Designing a nanobody against a Massilia lipocalin-like protein

The starting design is a 116-residue nanobody (VHH) that sits against loops and neighbouring helix and strand residues of a lipocalin-like domain-containing protein from Massilia. All structures and outcomes here are computed predictions, untested by experiment.

Target, possibly one domain of the protein: MTAPVIATLALAALPAWADAPADYEQAVVGKWRLTAALDGADVTSLDEKEAQRLVGRVFTIRRDAITFGDRKCGPSEFEAESVEPRMFVREQFHADAAKLHLPSPVTVVDLSCTSVFIKNAVTLVIAWKGWFFDAVRVKR

Starting nanobody: EVQLVESGGGLVQPGRSLTLSCAASGFTFSIDAMGWYRQAPGKQRELVAAIRDGGTNYADSVKGRFTISRDNAKNSIYLQMNSLRPEDTALYYCAALLDGSPPLYWGQGTQVTVSS

In silico complex, binder last:
């Protein structure tokens, strides 16, 4: 069905697949246990010992809020982008991607107060307080 | 809105000193860490020094010569640069890491030129 697009092109000229935040929303919404502190950016709020103390804690991503400890932020529109990780992490996070072990390219999802990288089907890398953490989804 | 304003740059001879200042204003949230970066023409911006509750961090190339400090009452940080070298020539930026995440907030930069 290639009916003439009644172009309600408010901005997007093409099908809404560029506007499909629901796909990335489902990929990242959930509870995520931090499993490793991978590396810190050039400027951090945490040293390595402080970052290690966060390992084991749960980062919660919901449509209406992102929470970790006492911090709450959001909502997020789950804007996502496919990027080359070395350049993106250097330029946007002022950090070295070498210890993050991200695929190239990697999908990064903006969560308002931070960003996450979809490392694989079951793992995110979560940016927080100038550190990067591996995280796995908490099962029911 | 958050503003970071650097000052104190200039032209100096090798071996001399400068003090850079950065004042932060317009924030309604805590600033977790602040720092100085520099960028020479054709090079990537690099960390020079950072300060947070709990400590300071310096690039190896400036350790022993540069000292970062903070005045919480004025929401300001300073960079004392001693024994300046031509290689320290760069645009120096103040940066702030907010409570939640990157990206950093940046000032406009102040030029430091070290030459005879």
């Amino acid at each position: 069905m290639t009916a003439p697009v009644i172009a309600t092109l408010a901005l997007a000229a093409l099908p809404a697949w560029a506007d499909a935040p629901a796909d990335y929303e489902q990929a990242v919404v959930g509870k995520w246990r931090l499993t490793a502190a991978l590396d810190g950016a050039d400027v951090t709020s945490l040293d390595e010992k402080e970052a290690q103390r966060l390992v084991g804690r749960v980062f919660t991503i919901r449509r209406d809020a992102i929470t970790f400890g006492d911090r709450k932020c959001g909502p997020s529109e789950f804007e996502a982008e496919s990027v080359e990780p070395r350049m993106f992490v250097r330029e946007q996070f002022h950090a070295d991607a070498a210890k993050l072990h991200l695929p190239s390219p990697v999908t990064v999802v903006d969560l308002s107060c931070t960003s996450v990288f979809i490392k694989n089907a079951v793992t995110l890398v979560i940016a927080w307080k100038g550190w990067f953490f591996d995280a796995v989804r908490v099962k029911r | 809105e958050v503003q970071l304003v650097e000052s104190g740059g200039g032209l100096v001879q090798p071996g001399r000193s400068l003090t850079l200042s950065c004042a932060a204003s317009g924030f309604t949230f805590s600033i977790d860490a602040m720092g100085w970066y520099r960028q020479a023409p054709g090079k990537q911006r690099e960390l020079v020094a950072a300060i947070r509750d709990g400590g300071t961090n310096y690039a190896d190339s400036v350790k022993g010569r540069f000292t970062i400090s903070r005045d919480n009452a004025k929401n300001s940080i300073y960079l004392q640069m001693n024994s300046l070298r031509p290689e320290d020539t760069a645009l120096y930026y103040c940066a702030a890491l907010l409570d939640g995440s990157p990206p950093l907030y940046w000032g406009q930069g102040t030029q430091v030129t070290v030459s005879s």

Numbering runs sequentially along each chain and follows no antibody scheme. The binder's framework residues Y37, L47 and W106, with CDR3's L97, P102 and L104, cover target D42, V43, T44, F93 and H94. Salt bridges link binder D32 (CDR1) to target K129, binder R52 (CDR2) to target D47 and E50, and binder D99 (CDR3) to target R71. Each variant is built on and compared with the current lead, initially this design.

1. With L97N and P103F in CDR3, predicted affinity falls sharply. In the lead, L97 rests on target V43 and T44, while P103 grazes target Q92. The variant has no reliable pose. Putting a polar amide beside valine may be costly, but this result cannot separate the swaps.

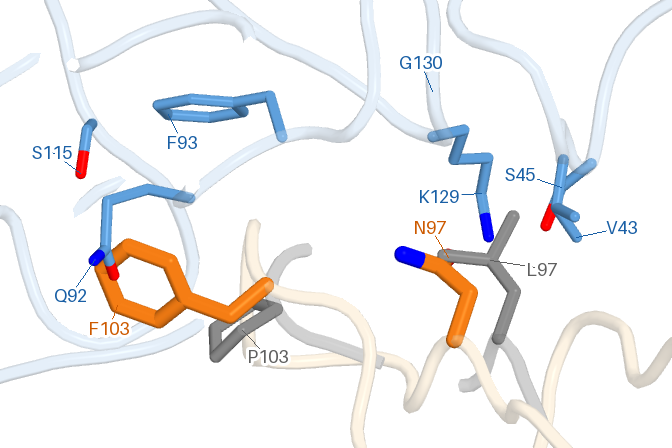
L97N and P103F near target V43, Q92 and F93, with old side chains gray, new ones orange and target residues blue. Throughout, dashed lines are the polar contacts of just the one model drawn; some don't hold up in repeat predictions, and the text doesn't count them.

2. A50L in CDR2 ranks lower. Alanine only brushes target V43, whereas leucine presses against it. The added contact does not explain the loss, though there may be little room beside this target loop.

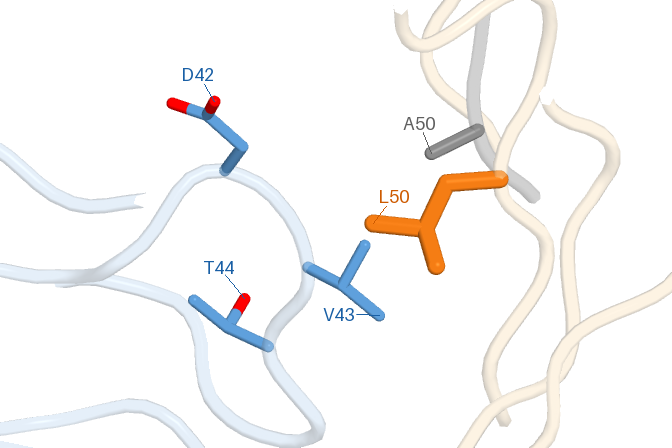
A50L beside target D42, V43 and T44.

3. R52N in CDR2 plus L104P in CDR3 is predicted to bind far more weakly. The lead's R52 lies along target S45 to D47 and pairs with two acids, and its L104 covers target V43 and H94. No dependable pose emerges, so the lost charge and proline's backbone restriction are only possible causes.

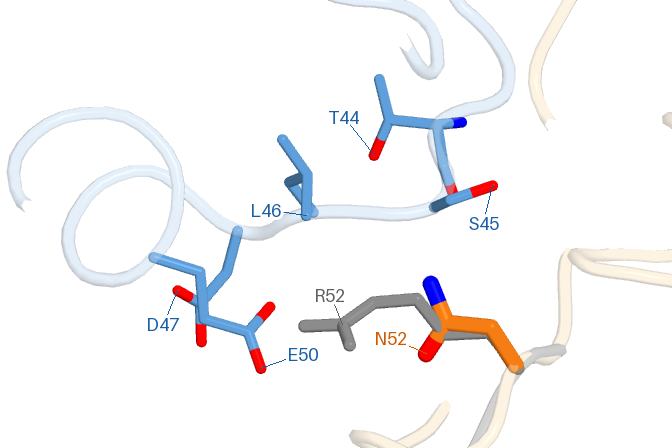
R52N, overlaid on the earlier pose, near target S45, D47 and E50.

4. The CDR3 swaps L97F and D99W lower predicted affinity. Large rings replace the leucine on target V43 and T44 and the aspartate paired with target R71. Their placement is uncertain, but crowding or the missing charge could be responsible.

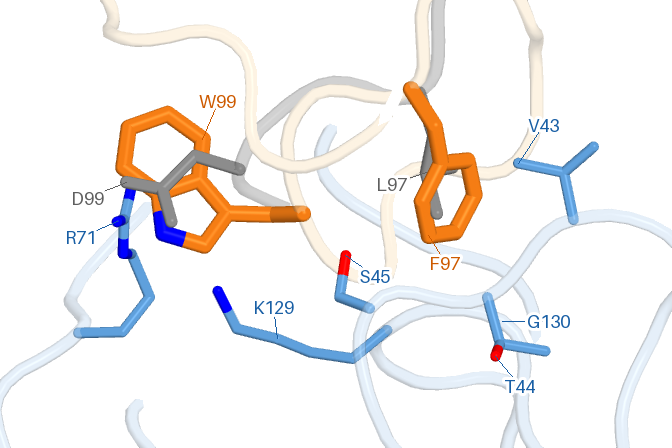
L97F and D99W, overlaid on the earlier pose, near target V43, R71 and K129.

5. P103F alone ranks higher and becomes the current lead. Where proline hardly reaches target Q92, phenylalanine lies against both Q92 and F93 on the target helix, and binder P102 gains contact with target C113. The ring probably buries more nonpolar surface. This also points to L97N as the likely problem in variant 1.

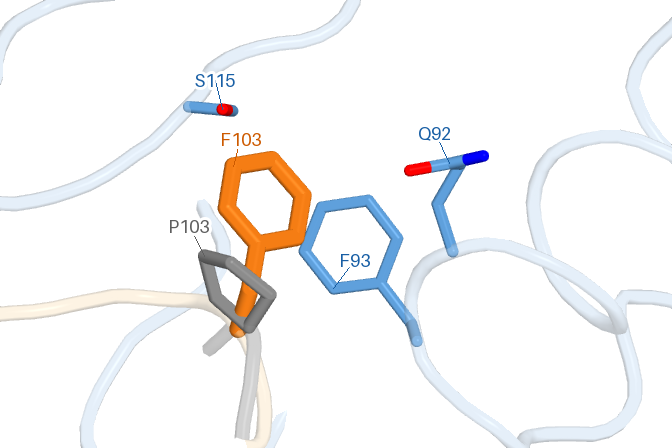
P103F beside target Q92, F93 and S115.

6. D99E in CDR3 is predicted to bind more weakly. In the current lead, aspartate bridges target R71 and K129. Glutamate keeps only the first, and binder P102 leaves target C113. Since the charge is unchanged, the extra methylene presumably spoils the geometry.

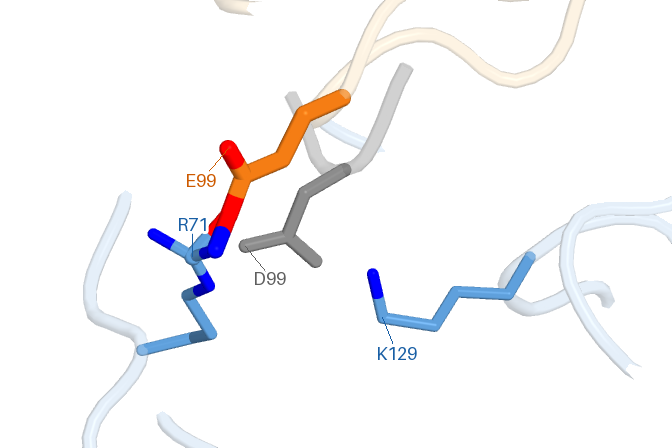
D99E with target R71 and K129.

7. Combining L97Y and P102H in CDR3 gives a much lower rank. Tyrosine keeps leucine's contacts and adds target G130. Histidine retains target T114, reaches F93 and A127, and hydrogen-bonds to the C113 backbone. However, binder F103 loses target Q92 and F93, suggesting that the added bulk displaces a useful neighbour.

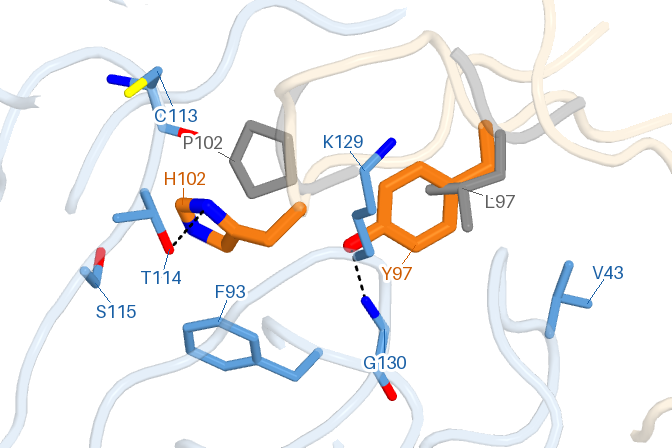
L97Y and P102H near target V43, F93, C113 and G130.

8. With G54N in CDR2 and P102A in CDR3, predicted affinity rises greatly, and both swaps are carried forward. N54 lightly touches target D47 and E50, where glycine has no steady contact. A102 rests on target T114 and A127 and forms a backbone-to-backbone hydrogen bond with C113. Binder F103 trades target Q92 for C113 and T114. Alanine has the backbone NH that proline lacks, which plausibly allows the new bond, although neither swap is tested alone.

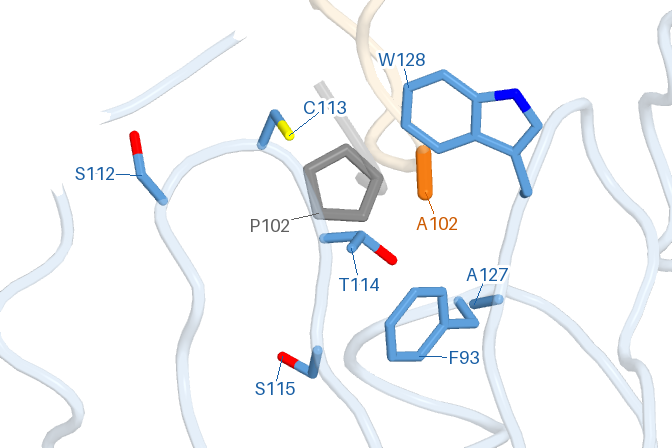
P102A beside target C113, T114 and A127.

9. N57K in CDR2 leaves predicted affinity about the same and is not kept. Asparagine skims target D42, and lysine hydrogen-bonds to its backbone, but binder R52 loses its packing against target D47. The two changes may cancel.

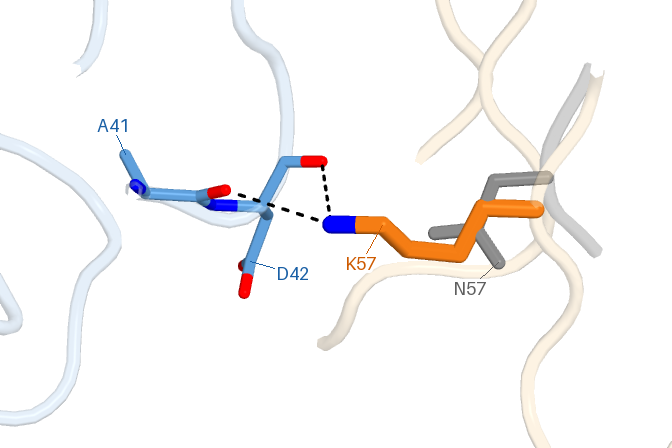
N57K beside target A41 and D42.

10. F29S, D53G and G100Y, one in each CDR, are together predicted to bind more tightly, giving a new lead. Position 29 gives up target R71, position 53 has no steady contact either way, and Y100, like glycine, only grazes target C73, C113 and W128. These contacts do not explain the gain. Binder D99 loses its bridge to target K129, but binder N54 gains a hydrogen bond to target D47, perhaps because the adjacent glycine lets CDR2 adjust.

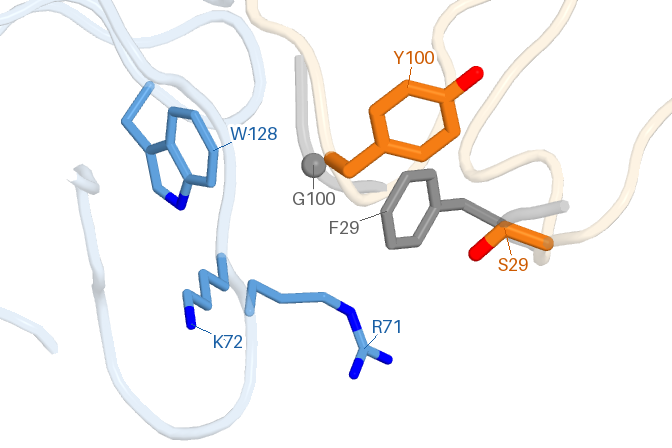
G100Y and F29S near target R71, K72 and W128.

11. R52N in CDR2 with A102P in CDR3 ranks far lower. Asparagine bonds to the target T44 backbone but lacks arginine's packing along S45 to D47. Proline gives up the backbone bond to target C113, and binder S101 loses its own bond there. Both sites probably suffer, despite new polar contacts elsewhere.

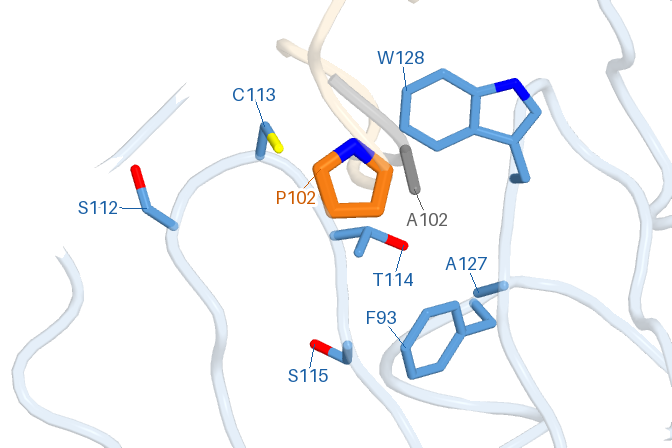
A102P beside target C113, T114, A127 and W128.

12. With D99E and Y100G in CDR3, predicted affinity falls. Glutamate touches target R71 without aspartate's salt bridge, while position 100 remains peripheral. Binder S101 loses its bond to target C113, and binder A102 leaves target W128. The result agrees with variant 6, though the glycine may contribute.

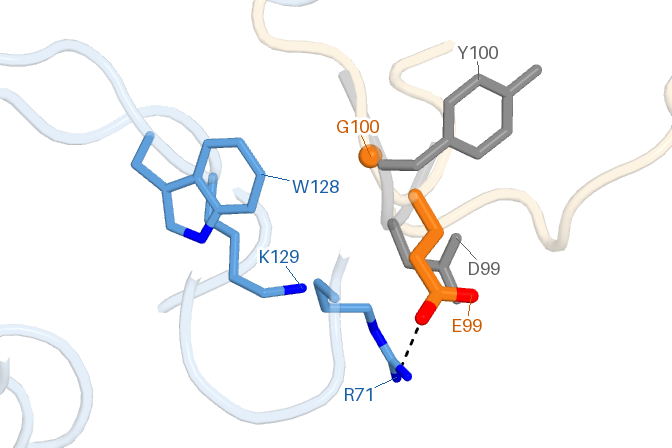
D99E and Y100G near target R71, W128 and K129.

13. A variant carrying G53D and N54G in CDR2 and F103R in CDR3 is predicted to bind much more weakly. Position 53 still makes no steady contact, and G54 forfeits the hydrogen bonds to target D47 and E50. R103 keeps target F93 and bonds to S115, but abandons C113 and T114. A charged chain may suit this patch less than a ring does, though its share of the loss is unknown.

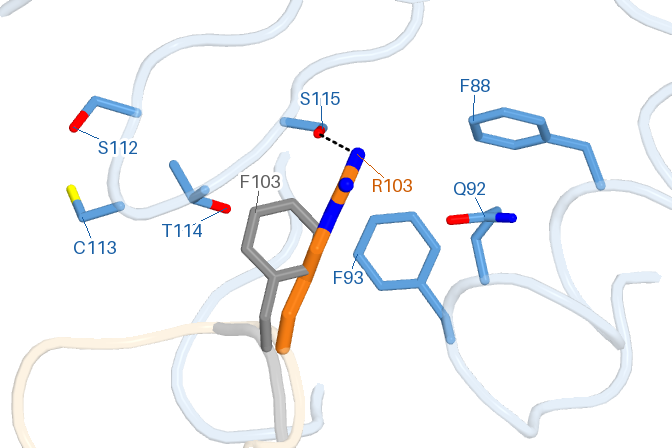
F103R near target F93, C113, T114 and S115.

14. D32H in CDR1 makes predicted affinity fall steeply. Histidine still touches target S45, but loses the hydrogen bond to it and the salt bridge to target K129. Binder N54 and S101 also lose hydrogen bonds. This single swap suggests that the small carboxylate helps seat the whole nanobody.

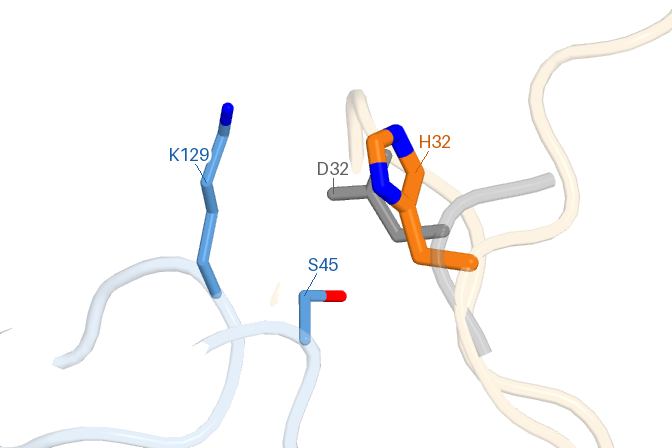
D32H with target S45 and K129.

15. A50L and N54D in CDR2, joined by Y100R in CDR3, rank much lower. Of the three original residues, only N54 makes more than light contact, and the variant cannot be placed with confidence. A50L is already unfavorable alone, and aspartate may be repelled by target D47 and E50.

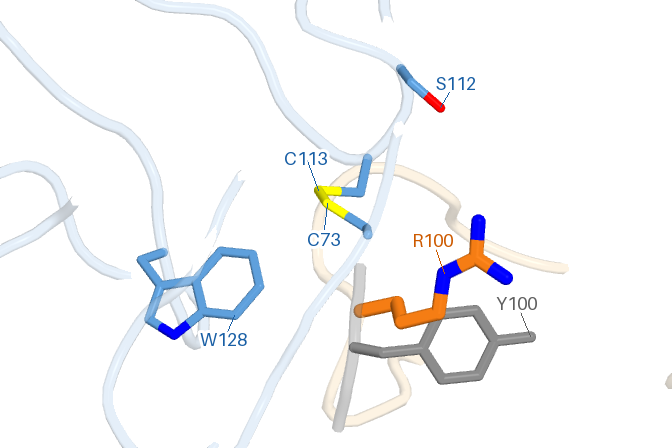
Y100R, overlaid on the earlier pose, near target C73, C113 and W128.

16. With R52N in CDR2 and Y100F and F103T in CDR3, predicted binding is far weaker. F100 settles against target R71 and W128, but N52 again lacks the packing along target S45 to D47. T103 retains target F93 while losing C113 and T114. Shortening these two side chains likely outweighs the new contacts.

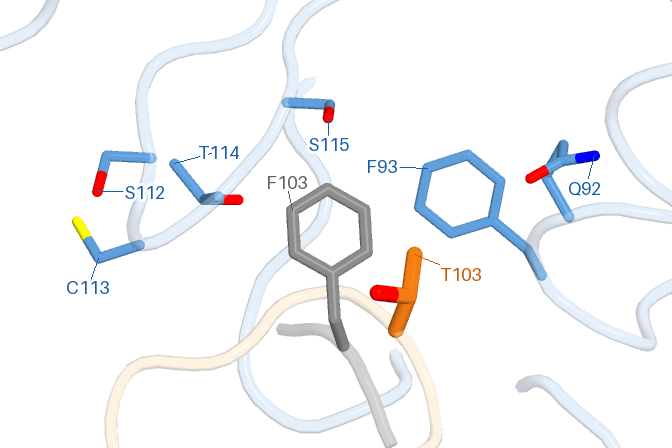
F103T near target F93, C113 and T114.

The best design overall is variant 10, which ranks far above the start and has a confidently predicted interface. It carries F29S, D53G, G54N, G100Y, P102A and P103F.

Final nanobody: EVQLVESGGGLVQPGRSLTLSCAASGFTSSIDAMGWYRQAPGKQRELVAAIRGNGTNYADSVKGRFTISRDNAKNSIYLQMNSLRPEDTALYYCAALLDYSAFLYWGQGTQVTVSS

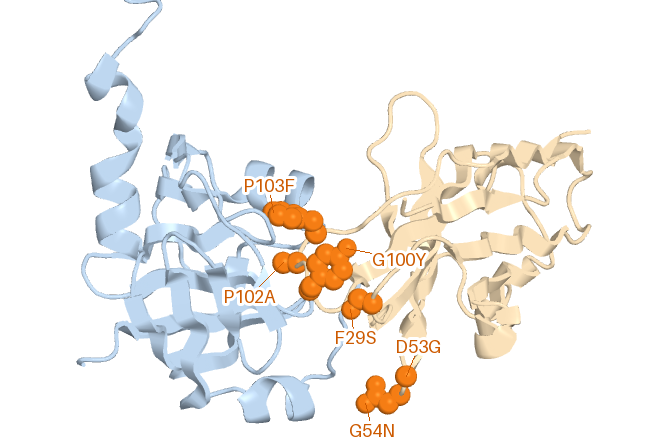
The final complex, with the target pale blue, the binder pale orange and side chains that differ from the start as orange spheres.

Against this target, the predictions favor a largely nonpolar core with well-matched polar groups around it. Binder Y37, L47, L97, L104 and W106 cover target D42 to T44 and H94, although the three framework positions are never varied. An aromatic ring at binder 103 suits target F93, and a small residue with a free backbone NH at 102 appears to suit the target C113 backbone, alongside binder S101.

Among the binder's polar positions, the predictions favor aspartate at 32 for target S45 and K129, and aspartate at 99 for target R71. Arginine at 52 and a neutral amide at 54 fit the acidic stretch around target D47. They disfavor histidine at 32, leucine at 50 and glutamate at 99, each tested alone. Combined swaps also argue, less directly, against shortening R52, replacing L97 with an amide or a ring, placing proline at 102 or 104, and making 103 polar or charged.